User: A lysine stands out on a loop of the target, an aldo/keto reductase from Lactobacillaceae. How does this antibody Fv meet it?

Target: MALEHAEVGNAINKSGIKREDIFLTTKAQTSGYRETKKGIDESLIRAQQDYFDLMIIHWPMSDSLGTYQALEEAYQAGKLRSIGLSNFNHDQVNEIMNNFDTKPVVDQIETSVFKQQKKMHKYLIENNIVHESWSPLGEG

Starting Fv: VH: EVQLVESGGGLVQPGGSLRLSCAASEFSISKYRMSWVRQAPGKGLEWVSVIRALGITKYADSVKGRFTISRDNSKNTLYLQMNSLRAEDTGVYYCARELQHYFDYWGQGTLVTVSS VL: DIQMTQSPSSLSASVGDRVTITCQASQDIIGDLNWYQQKPGKAPKLLIFDANKLHTGVPSRFSASGSGTDFTFTISSLQPEDIATYYCHQNRHPPWTFGQGTRLEIK

Folding the sequences together gives this model.
Amino acid sequence: MALEHAEVGNAINKSGIKREDIFLTTKAQTSGYRETKKGIDESLIRAQQDYFDLMIIHWPMSDSLGTYQALEEAYQAGKLRSIGLSNFNHDQVNEIMNNFDTKPVVDQIETSVFKQQKKMHKYLIENNIVHESWSPLGEG
Amino acid sequence: EVQLVESGGGLVQPGGSLRLSCAASEFSISKYRMSWVRQAPGKGLEWVSVIRALGITKYADSVKGRFTISRDNSKNTLYLQMNSLRAEDTGVYYCARELQHYFDYWGQGTLVTVSS
Amino acid sequence: DIQMTQSPSSLSASVGDRVTITCQASQDIIGDLNWYQQKPGKAPKLLIFDANKLHTGVPSRFSASGSGTDFTFTISSLQPEDIATYYCHQNRHPPWTFGQGTRLEIK
């Protein structure tokens, strides 16, 4: 986890590509507000980055509302440019959306969220932005 | 069918107060984000306030500190307490249900006039 | 705050005409753009959500497209009952904001 973020940071620094031309995606596997808030900050430091373009909550866990709160605060602070969900069912997505202001841009189950992911991918291609995606919690 | 019925509008002097109500039917307001949206005469739409399903609230800067959104889940009724009213608060106030943060159902509106 | 700018502010068209309204966001909103119709003396009514999806019961003559900052709303064949003001609305970044409206009249 920590080594993967450091390797990403080193690769970006050596690449010669402008940061704004790179789309960095990572995943959160923490549960609850405190653990997730700490994890986001530590991941940014290790990656030597000011922000991630997308952070995806990998699985719904015991405190998904607390997890999403930490991501929304990080989004508002400019540490994340977007938030995604993975493996959330319809009811779990609705609970998130009914309790927070920042819409997730992806979820594998919801058709409208799926279309937003496709629109984001098209946007990246049209703007010549390199999409880099690493799995910080699993090399899968 | 989903219905939202606003009431409580009227004529009030600057600095005065009004409380708006929105009675909901055919769904539970406790399960949705509920908003107030206003429209000044001859003008466009302006979001005013939202209460989220778990009760956390948010306000437009123009009304912060003067307006309070609330609800009574047992009466399935949304409220907007408007204090320290100003002339620029004049308009039709709509209660709206949110689905995925867009407004899928609106009430008929209630007119608030703030005038000396 | 994200400003939403509609064009034109008003227009007049004949029954059967194709009508196009544009909406521009001051920041990228991806596809978090909705369109509402407000007939005179009535509450707004949702027509289109998520940039291009028709709400239940909306006639197929209404359509929309766009992503990022530039969005388009179209009525393929104008009908007399389409006299209204049309608003775009972004739901990506609070505070959620509306365009200034486009008033549509029939000649």
């Amino acid at each position: 986890m920590a080594l993967e973020h450091a390797e990403v940071g080193n690769a970006i620094n050596k690449s010669g590509i402008k940061r704004e031309d790179i789309f960095l995606t990572t995943k959160a596997q923490t549960s609850g507000y405190r653990e997730t808030k700490k994890g986001i900050d530590e991941s940014l430091i290790r990656a030597q980055q000011d922000y991630f373009d997308l952070m995806i909550i990998h699985w719904p866990m015991s405190d998904s509302l607390g997890t999403y709160q930490a991501l929304e605060e990080a989004y508002q602070a400019g540490k994340l440019r977007s938030i995604g969900l993975s493996n959330f069912n319809h009811d779990q997505v609705n609970e998130i959306m009914n309790n927070f202001d920042t819409k997730p841009v992806v979820d594998q189950i919801e058709t409208s969220v799926f279309k937003q992911q496709k629109k984001m991918h098209k946007y990246l291609i049209e703007n010549n932005i390199v999409h880099e995606s690493w799995s910080p919690l699993g090399e899968g | 069918e989903v219905q939202l019925v606003e009431s409580g509008g009227g004529l009030v002097q600057p600095g005065g107060s009004l409380r708006l109500s929105c009675a909901a039917s055919e769904f539970s307001i406790s399960k949705y984000r509920m908003s107030w949206v206003r429209q000044a005469p001859g003008k466009g739409l302006e979001w005013v306030s939202v209460i989220r399903a778990l009760g956390i609230t948010k306000y437009a800067d123009s009304v912060k500190g003067r307006f309070t959104i609330s609800r009574d889940n047992s009466k399935n009724t949304l409220y907007l307490q408007m204090n320290s009213l100003r002339a620029e608060d004049t308009g039709v106030y709509y209660c709206a249900r949110e689905l995925q943060h867009y407004f899928d159902y609106w009430g008929q509106g209630t007119l608030v006039t703030v005038s000396s | 705050d994200i400003q939403m700018t509609q064009s034109p502010s008003s227009l007049s068209a004949s029954v059967g005409d194709r009508v196009t309204i544009t909406c521009q966001a001051s920041q990228d909103i991806i596809g978090d753009l909705n369109w509402y119709q407000q007939k005179p003396g009535k509450a707004p009514k949702l027509l289109i959500f998520d940039a291009n999806k028709l709400h239940t019961g909306v006639p197929s003559r209404f359509s929309a497209s766009g992503s990022g900052t530039d969005f388009t709303f179209t009525i393929s064949s104008l009908q007399p009952e389409d006299i209204a003001t049309y608003y775009c609305h972004q739901n990506r970044h609070p505070p959620w904001t509306f365009g200034q409206g486009t008033r549509l009249e029939i000649k």

Expert: With residues numbered sequentially along each chain, that is target K103, which forms salt bridges with light-chain D32 and D50. Nearby, heavy-chain loops hold target M97 to D101, where a helix runs into the loop. All structures and binding outcomes here are computed predictions, not measurements.

User: What does light-chain N52A do?

Expert: The modelled interface is essentially unchanged. Neither side chain at this CDR-L2 position touches the target steadily, so the starting design remains the incumbent, the best so far.

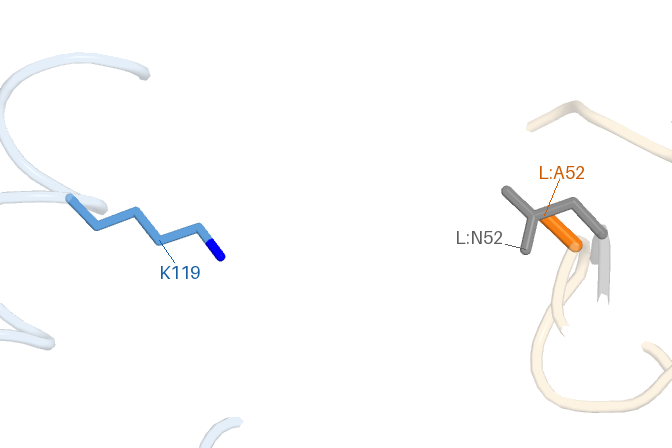
Light-chain N52A near target K119, with the old side chain gray, the new one orange and target residues blue. These views use one predicted model apiece and draw its polar contacts as dashes; the description keeps to bonds found in a majority of the models.

User: And heavy-chain R33L with light-chain A51I?

Expert: This variant is inferior by the score, with no reliable pose. In CDR-H1, heavy-chain R33 forms a salt bridge with target D101 and hydrogen-bonds to the target F100 backbone. Leucine can do neither, a plausible cause, though the substitution at the non-contacting light-chain A51 may contribute.

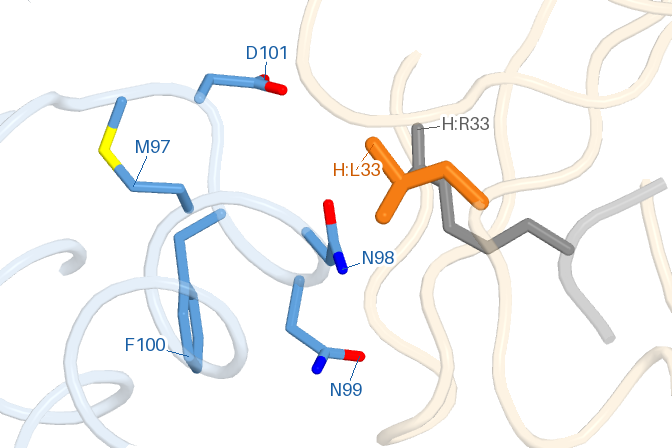
Heavy-chain R33L beside target M97 to D101.

User: How about heavy-chain A53G/Q100V?

Expert: The modelled interface deteriorates, and its geometry is uncertain. Heavy-chain A53 nestles against target N98, bonding backbone to backbone, while heavy-chain Q100 rests on target M97. Glycine may loosen CDR-H2, or branched valine may fit CDR-H3 poorly.

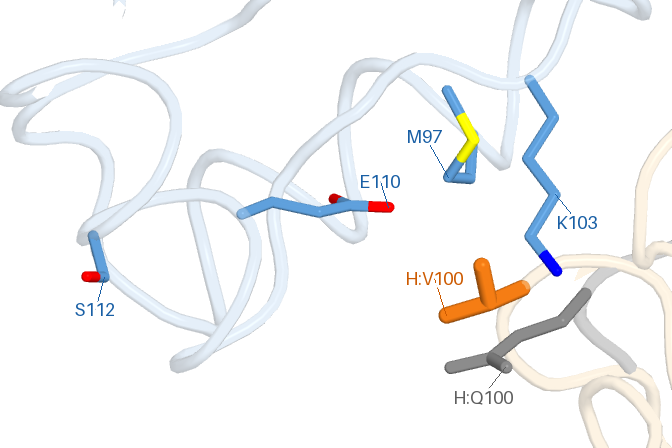
Heavy-chain Q100V with target M97, K103, E110 and S112.

User: What about heavy-chain Q100S with light-chain D32Q?

Expert: The score is about level, and the incumbent stays. Serine trades target M97 for hydrogen bonds to target K103 and N127. Neutral glutamine loses the K103 salt bridge, and light-chain R92 switches its hydrogen bond from the backbone of target K103 to that of R81. Gains and losses may cancel.

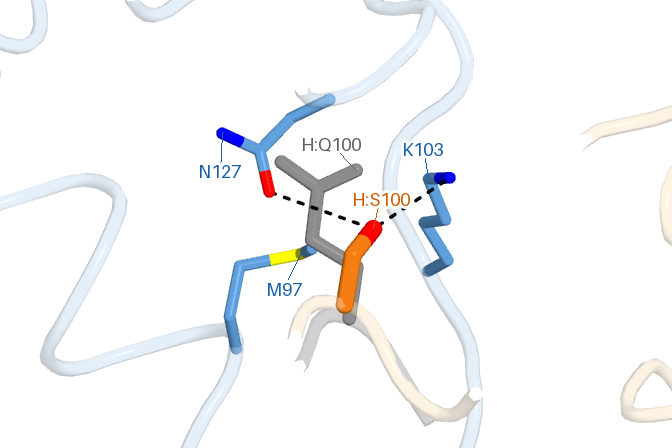
Heavy-chain Q100S with target M97, K103 and N127, the old binder overlaid on the new pose.

User: Heavy-chain R52G with light-chain D50I?

Expert: The result is inferior by the score and cannot be placed confidently. Glycine removes the side chain that hydrogen-bonds to the target N99 backbone, and isoleucine removes a charge paired with target K103. Either loss could matter.

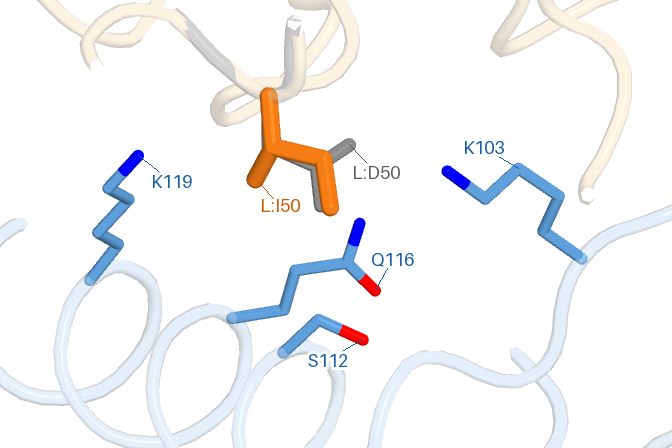
Light-chain D50I with target K103, S112, Q116 and K119, overlaid on the earlier pose.

User: Heavy-chain A53H with light-chain R92D?

Expert: The modelled interface deteriorates, leaving no dependable pose. Histidine may crowd target N98, while aspartate cannot replace the arginine side chain as a hydrogen-bond donor to the target K103 backbone.

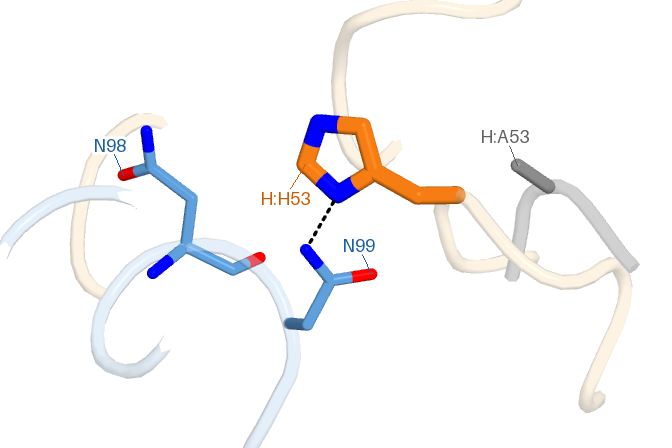
Heavy-chain A53H beside target N98 and N99.

User: What happens with heavy-chain R52H?

Expert: The modelled interface improves, making this the incumbent. The pose shifts, and histidine keeps arginine's contacts with target N99 while adding packing on target F100 and a hydrogen bond to target D101. A compact, polar ring seems to suit this turn.

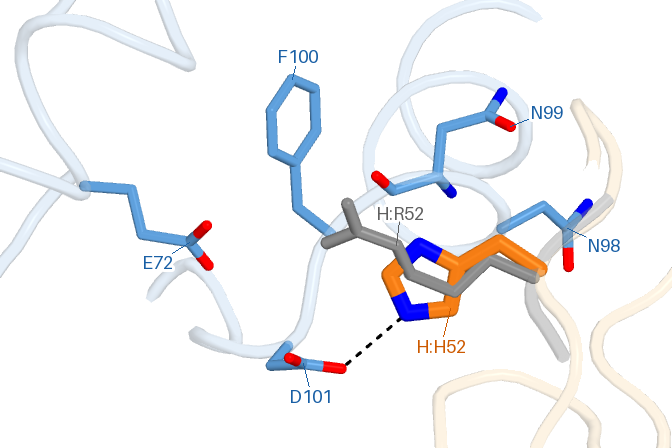
Heavy-chain R52H with target E72 and N98 to D101.

User: Heavy-chain K58M with light-chain G31I?

Expert: This pair is inferior by the score. Methionine lies against target D101 but cannot form lysine's salt bridge, which may be the cost. In CDR-L1, isoleucine merely grazes target K119, where glycine grazed target Q108.

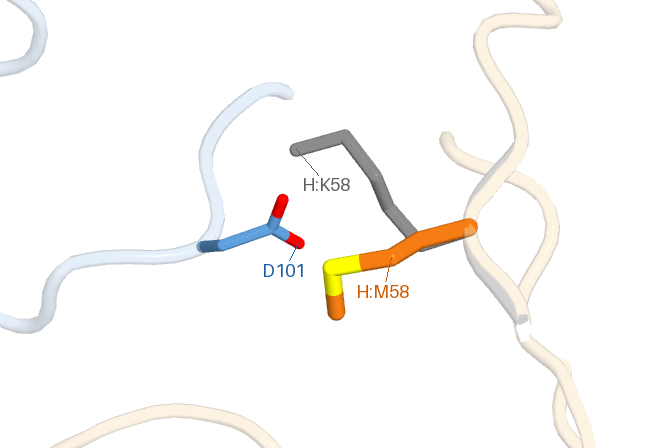
Heavy-chain K58M and target D101, the old binder overlaid on the new pose.

User: Light-chain D32Y/K53R?

Expert: The modelled interface deteriorates. Tyrosine hydrogen-bonds to the backbone of target P104 and V105, and arginine gains a salt bridge with target E110. However, target K103 loses both its salt bridge to light-chain D32 and its backbone bond to light-chain R92. The new contacts apparently fail to compensate.

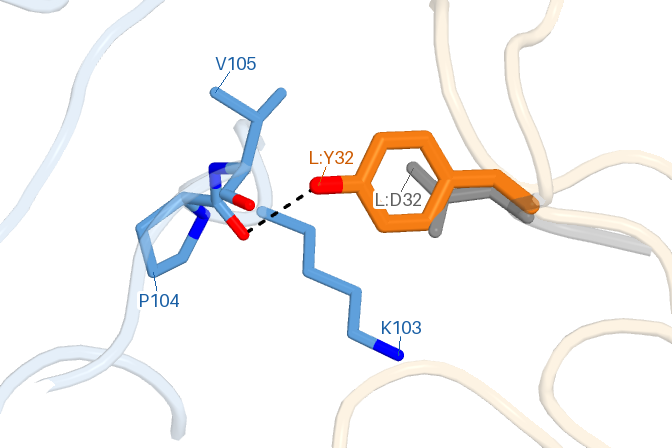
Light-chain D32Y with target K103 to V105, the old binder overlaid on the new pose.

User: Heavy-chain H52K with light-chain N91D?

Expert: The score hardly moves, so neither is kept. Aspartate in CDR-L3 turns a glancing contact with target K103 into a salt bridge. Lysine pairs with target D101 but gives up histidine's F100 packing and N99 backbone bond, perhaps an even trade overall.

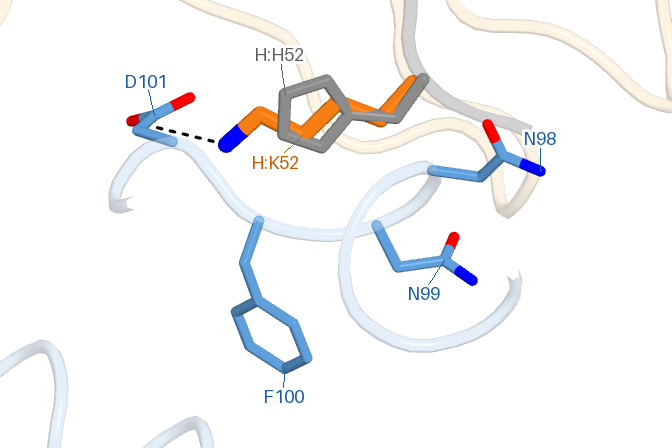
Heavy-chain H52K beside target N98 to D101.

User: Heavy-chain Q100N with light-chain R92F?

Expert: The modelled interface deteriorates sharply. Asparagine still rests on target M97, but phenylalanine loses the bond to the target K103 backbone and only brushes target Y75. That bond has been lost before without net cost, so it may not explain the whole drop.

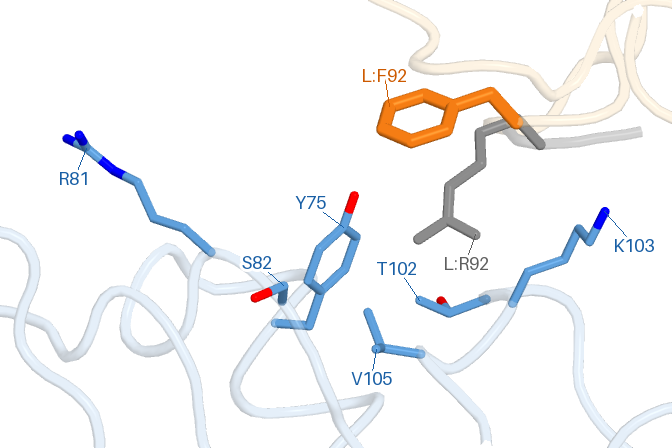
Light-chain R92F with target Y75, R81, S82, T102, K103 and V105.

User: Heavy-chain K58L with light-chain N91H?

Expert: This variant is far inferior by the score and has no trustworthy pose. Leucine cannot offset the charge of target D101, and histidine may crowd target K103.

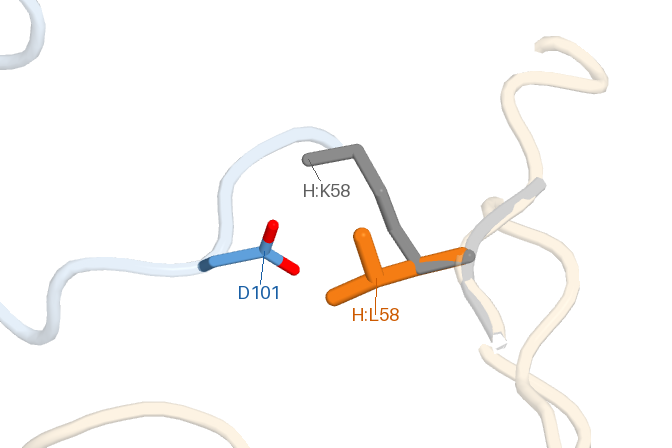
Heavy-chain K58L and target D101, overlaid on the earlier pose.

User: Heavy-chain A53L with light-chain D50S?

Expert: The modelled interface deteriorates. Leucine still touches target N98, but the backbone bonds to it from heavy-chain positions 53 and 31 disappear. Serine exchanges the target K103 salt bridge for hydrogen bonds to target E126 and N128. The binder seems to gain peripheral contacts at the expense of central ones.

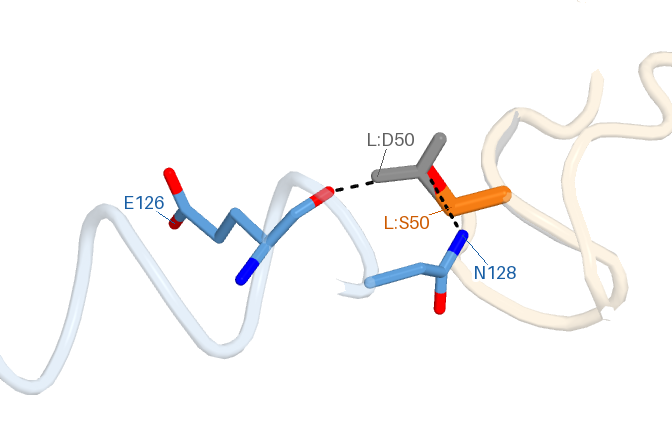
Light-chain D50S with target E126 and N128, the old binder overlaid on the new pose.

User: Heavy-chain L99E with light-chain N91D?

Expert: Together they are superior by the score, and both enter the incumbent. Aspartate again forms a salt bridge with target K103, while glutamate in CDR-H3 just reaches target N94. Heavy-chain Q100 gains hydrogen bonds to target N94 and K103, though heavy-chain H101 loses one to the target D101 backbone. Neither substitution appears alone, so the credit is shared.

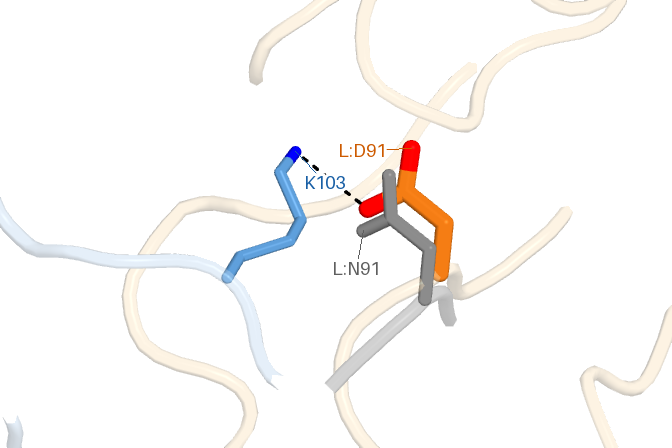
Light-chain N91D beside target K103.

User: Heavy-chain R33D/L54V?

Expert: The modelled interface deteriorates badly, and no clear pose emerges. Aspartate puts a negative charge where arginine paired with target D101, probably causing repulsion. Shorter valine may also lose leucine's packing on target N99.

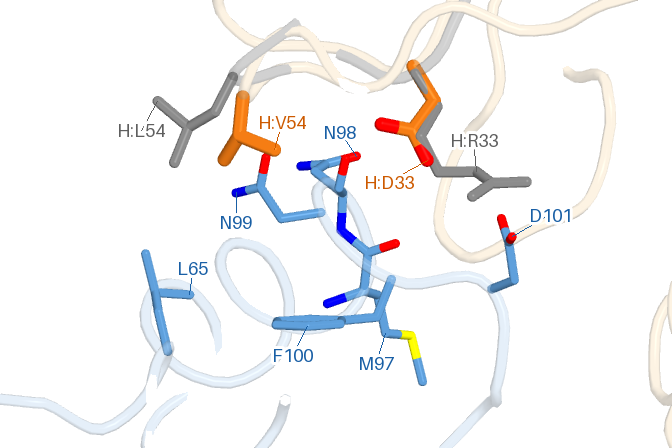
Heavy-chain R33D/L54V with target L65 and M97 to D101, overlaid on the earlier pose.

User: Heavy-chain S28T/I56T?

Expert: The modelled interface improves, and both are carried forward. Neither position, in CDR-H1 or CDR-H2, touches the target steadily before or after, and heavy-chain Q100 loses its backbone bond to target K103. The contacts do not explain this gain.

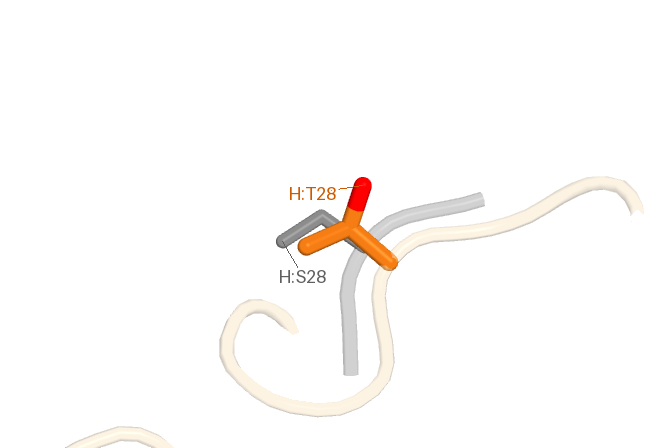
Heavy-chain S28T, with no target residue close enough to draw.

User: Heavy-chain H101Y with light-chain H93F?

Expert: This variant is superior by the score and becomes the incumbent. Tyrosine keeps the hydrogen bonds to the target M97 and F100 backbone and packs on target M97 and K103, though no longer on D101. Phenylalanine loses histidine's hydrogen bond to target Y75. Heavy-chain E99 gains one to target N94, while the salt bridges from heavy-chain K58 and light-chain D50 lapse. The larger ring may fit better, but the contacts leave the cause open.

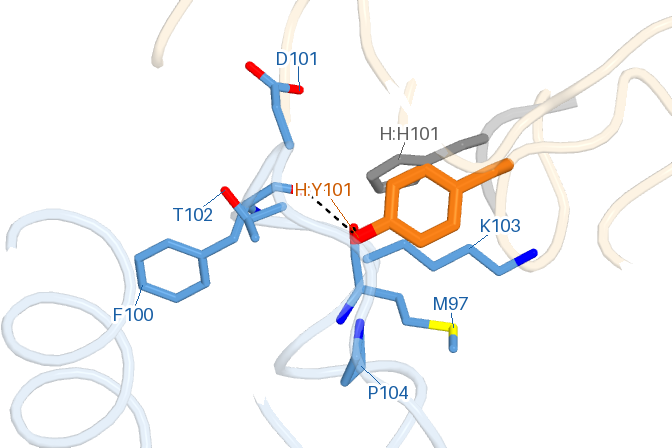
Heavy-chain H101Y with target M97 and F100 to P104.

User: Which design is best overall?

Expert: This last one, carrying heavy-chain S28T/R52H/I56T/L99E/H101Y and light-chain N91D/H93F. It is far superior to the start by the score, and its interface is confidently predicted.

Final Fv: VH: EVQLVESGGGLVQPGGSLRLSCAASEFTISKYRMSWVRQAPGKGLEWVSVIHALGTTKYADSVKGRFTISRDNSKNTLYLQMNSLRAEDTGVYYCAREEQYYFDYWGQGTLVTVSS VL: DIQMTQSPSSLSASVGDRVTITCQASQDIIGDLNWYQQKPGKAPKLLIFDANKLHTGVPSRFSASGSGTDFTFTISSLQPEDIATYYCHQDRFPPWTFGQGTRLEIK

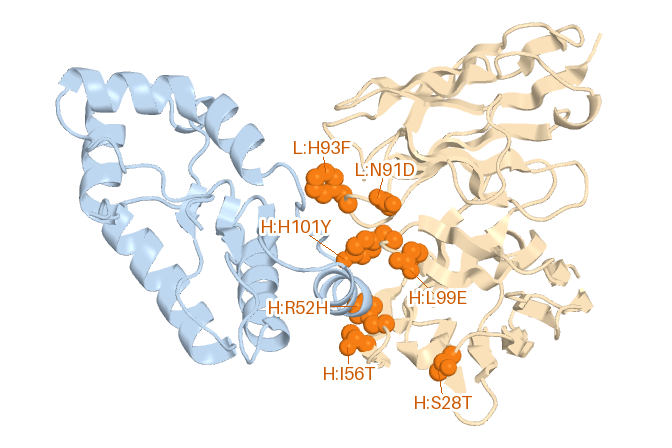
The final complex, with the target pale blue, the binder pale orange and substituted side chains as orange spheres.

User: So what does this target want from a binder?

Expert: The predictions favor a close, polar fit along target M97 to K103. Heavy-chain K31, A53 and L54 hold target N98 and N99 through their own backbones, with small alanine apparently preferred at 53. Heavy-chain R33 and H52 offer side-chain donors to the target backbone and D101, which light-chain W96 and heavy-chain K58 flank. Heavy-chain Y101 supplies a ring with a donor between target M97 and K103, and polar heavy-chain E99 and Q100 reach target N94. Target K103 suits carboxylates, here light-chain D32 and D91, with light-chain R92 bonding to its backbone.

The predictions disfavor variants that remove the positive charge at heavy-chain 33 or 58, replace heavy-chain A53, light-chain D50 or light-chain R92, or trade central contacts for peripheral ones. Those warnings all come from paired substitutions, so each position's share remains uncertain. Only heavy-chain R52H shows a predicted benefit on its own.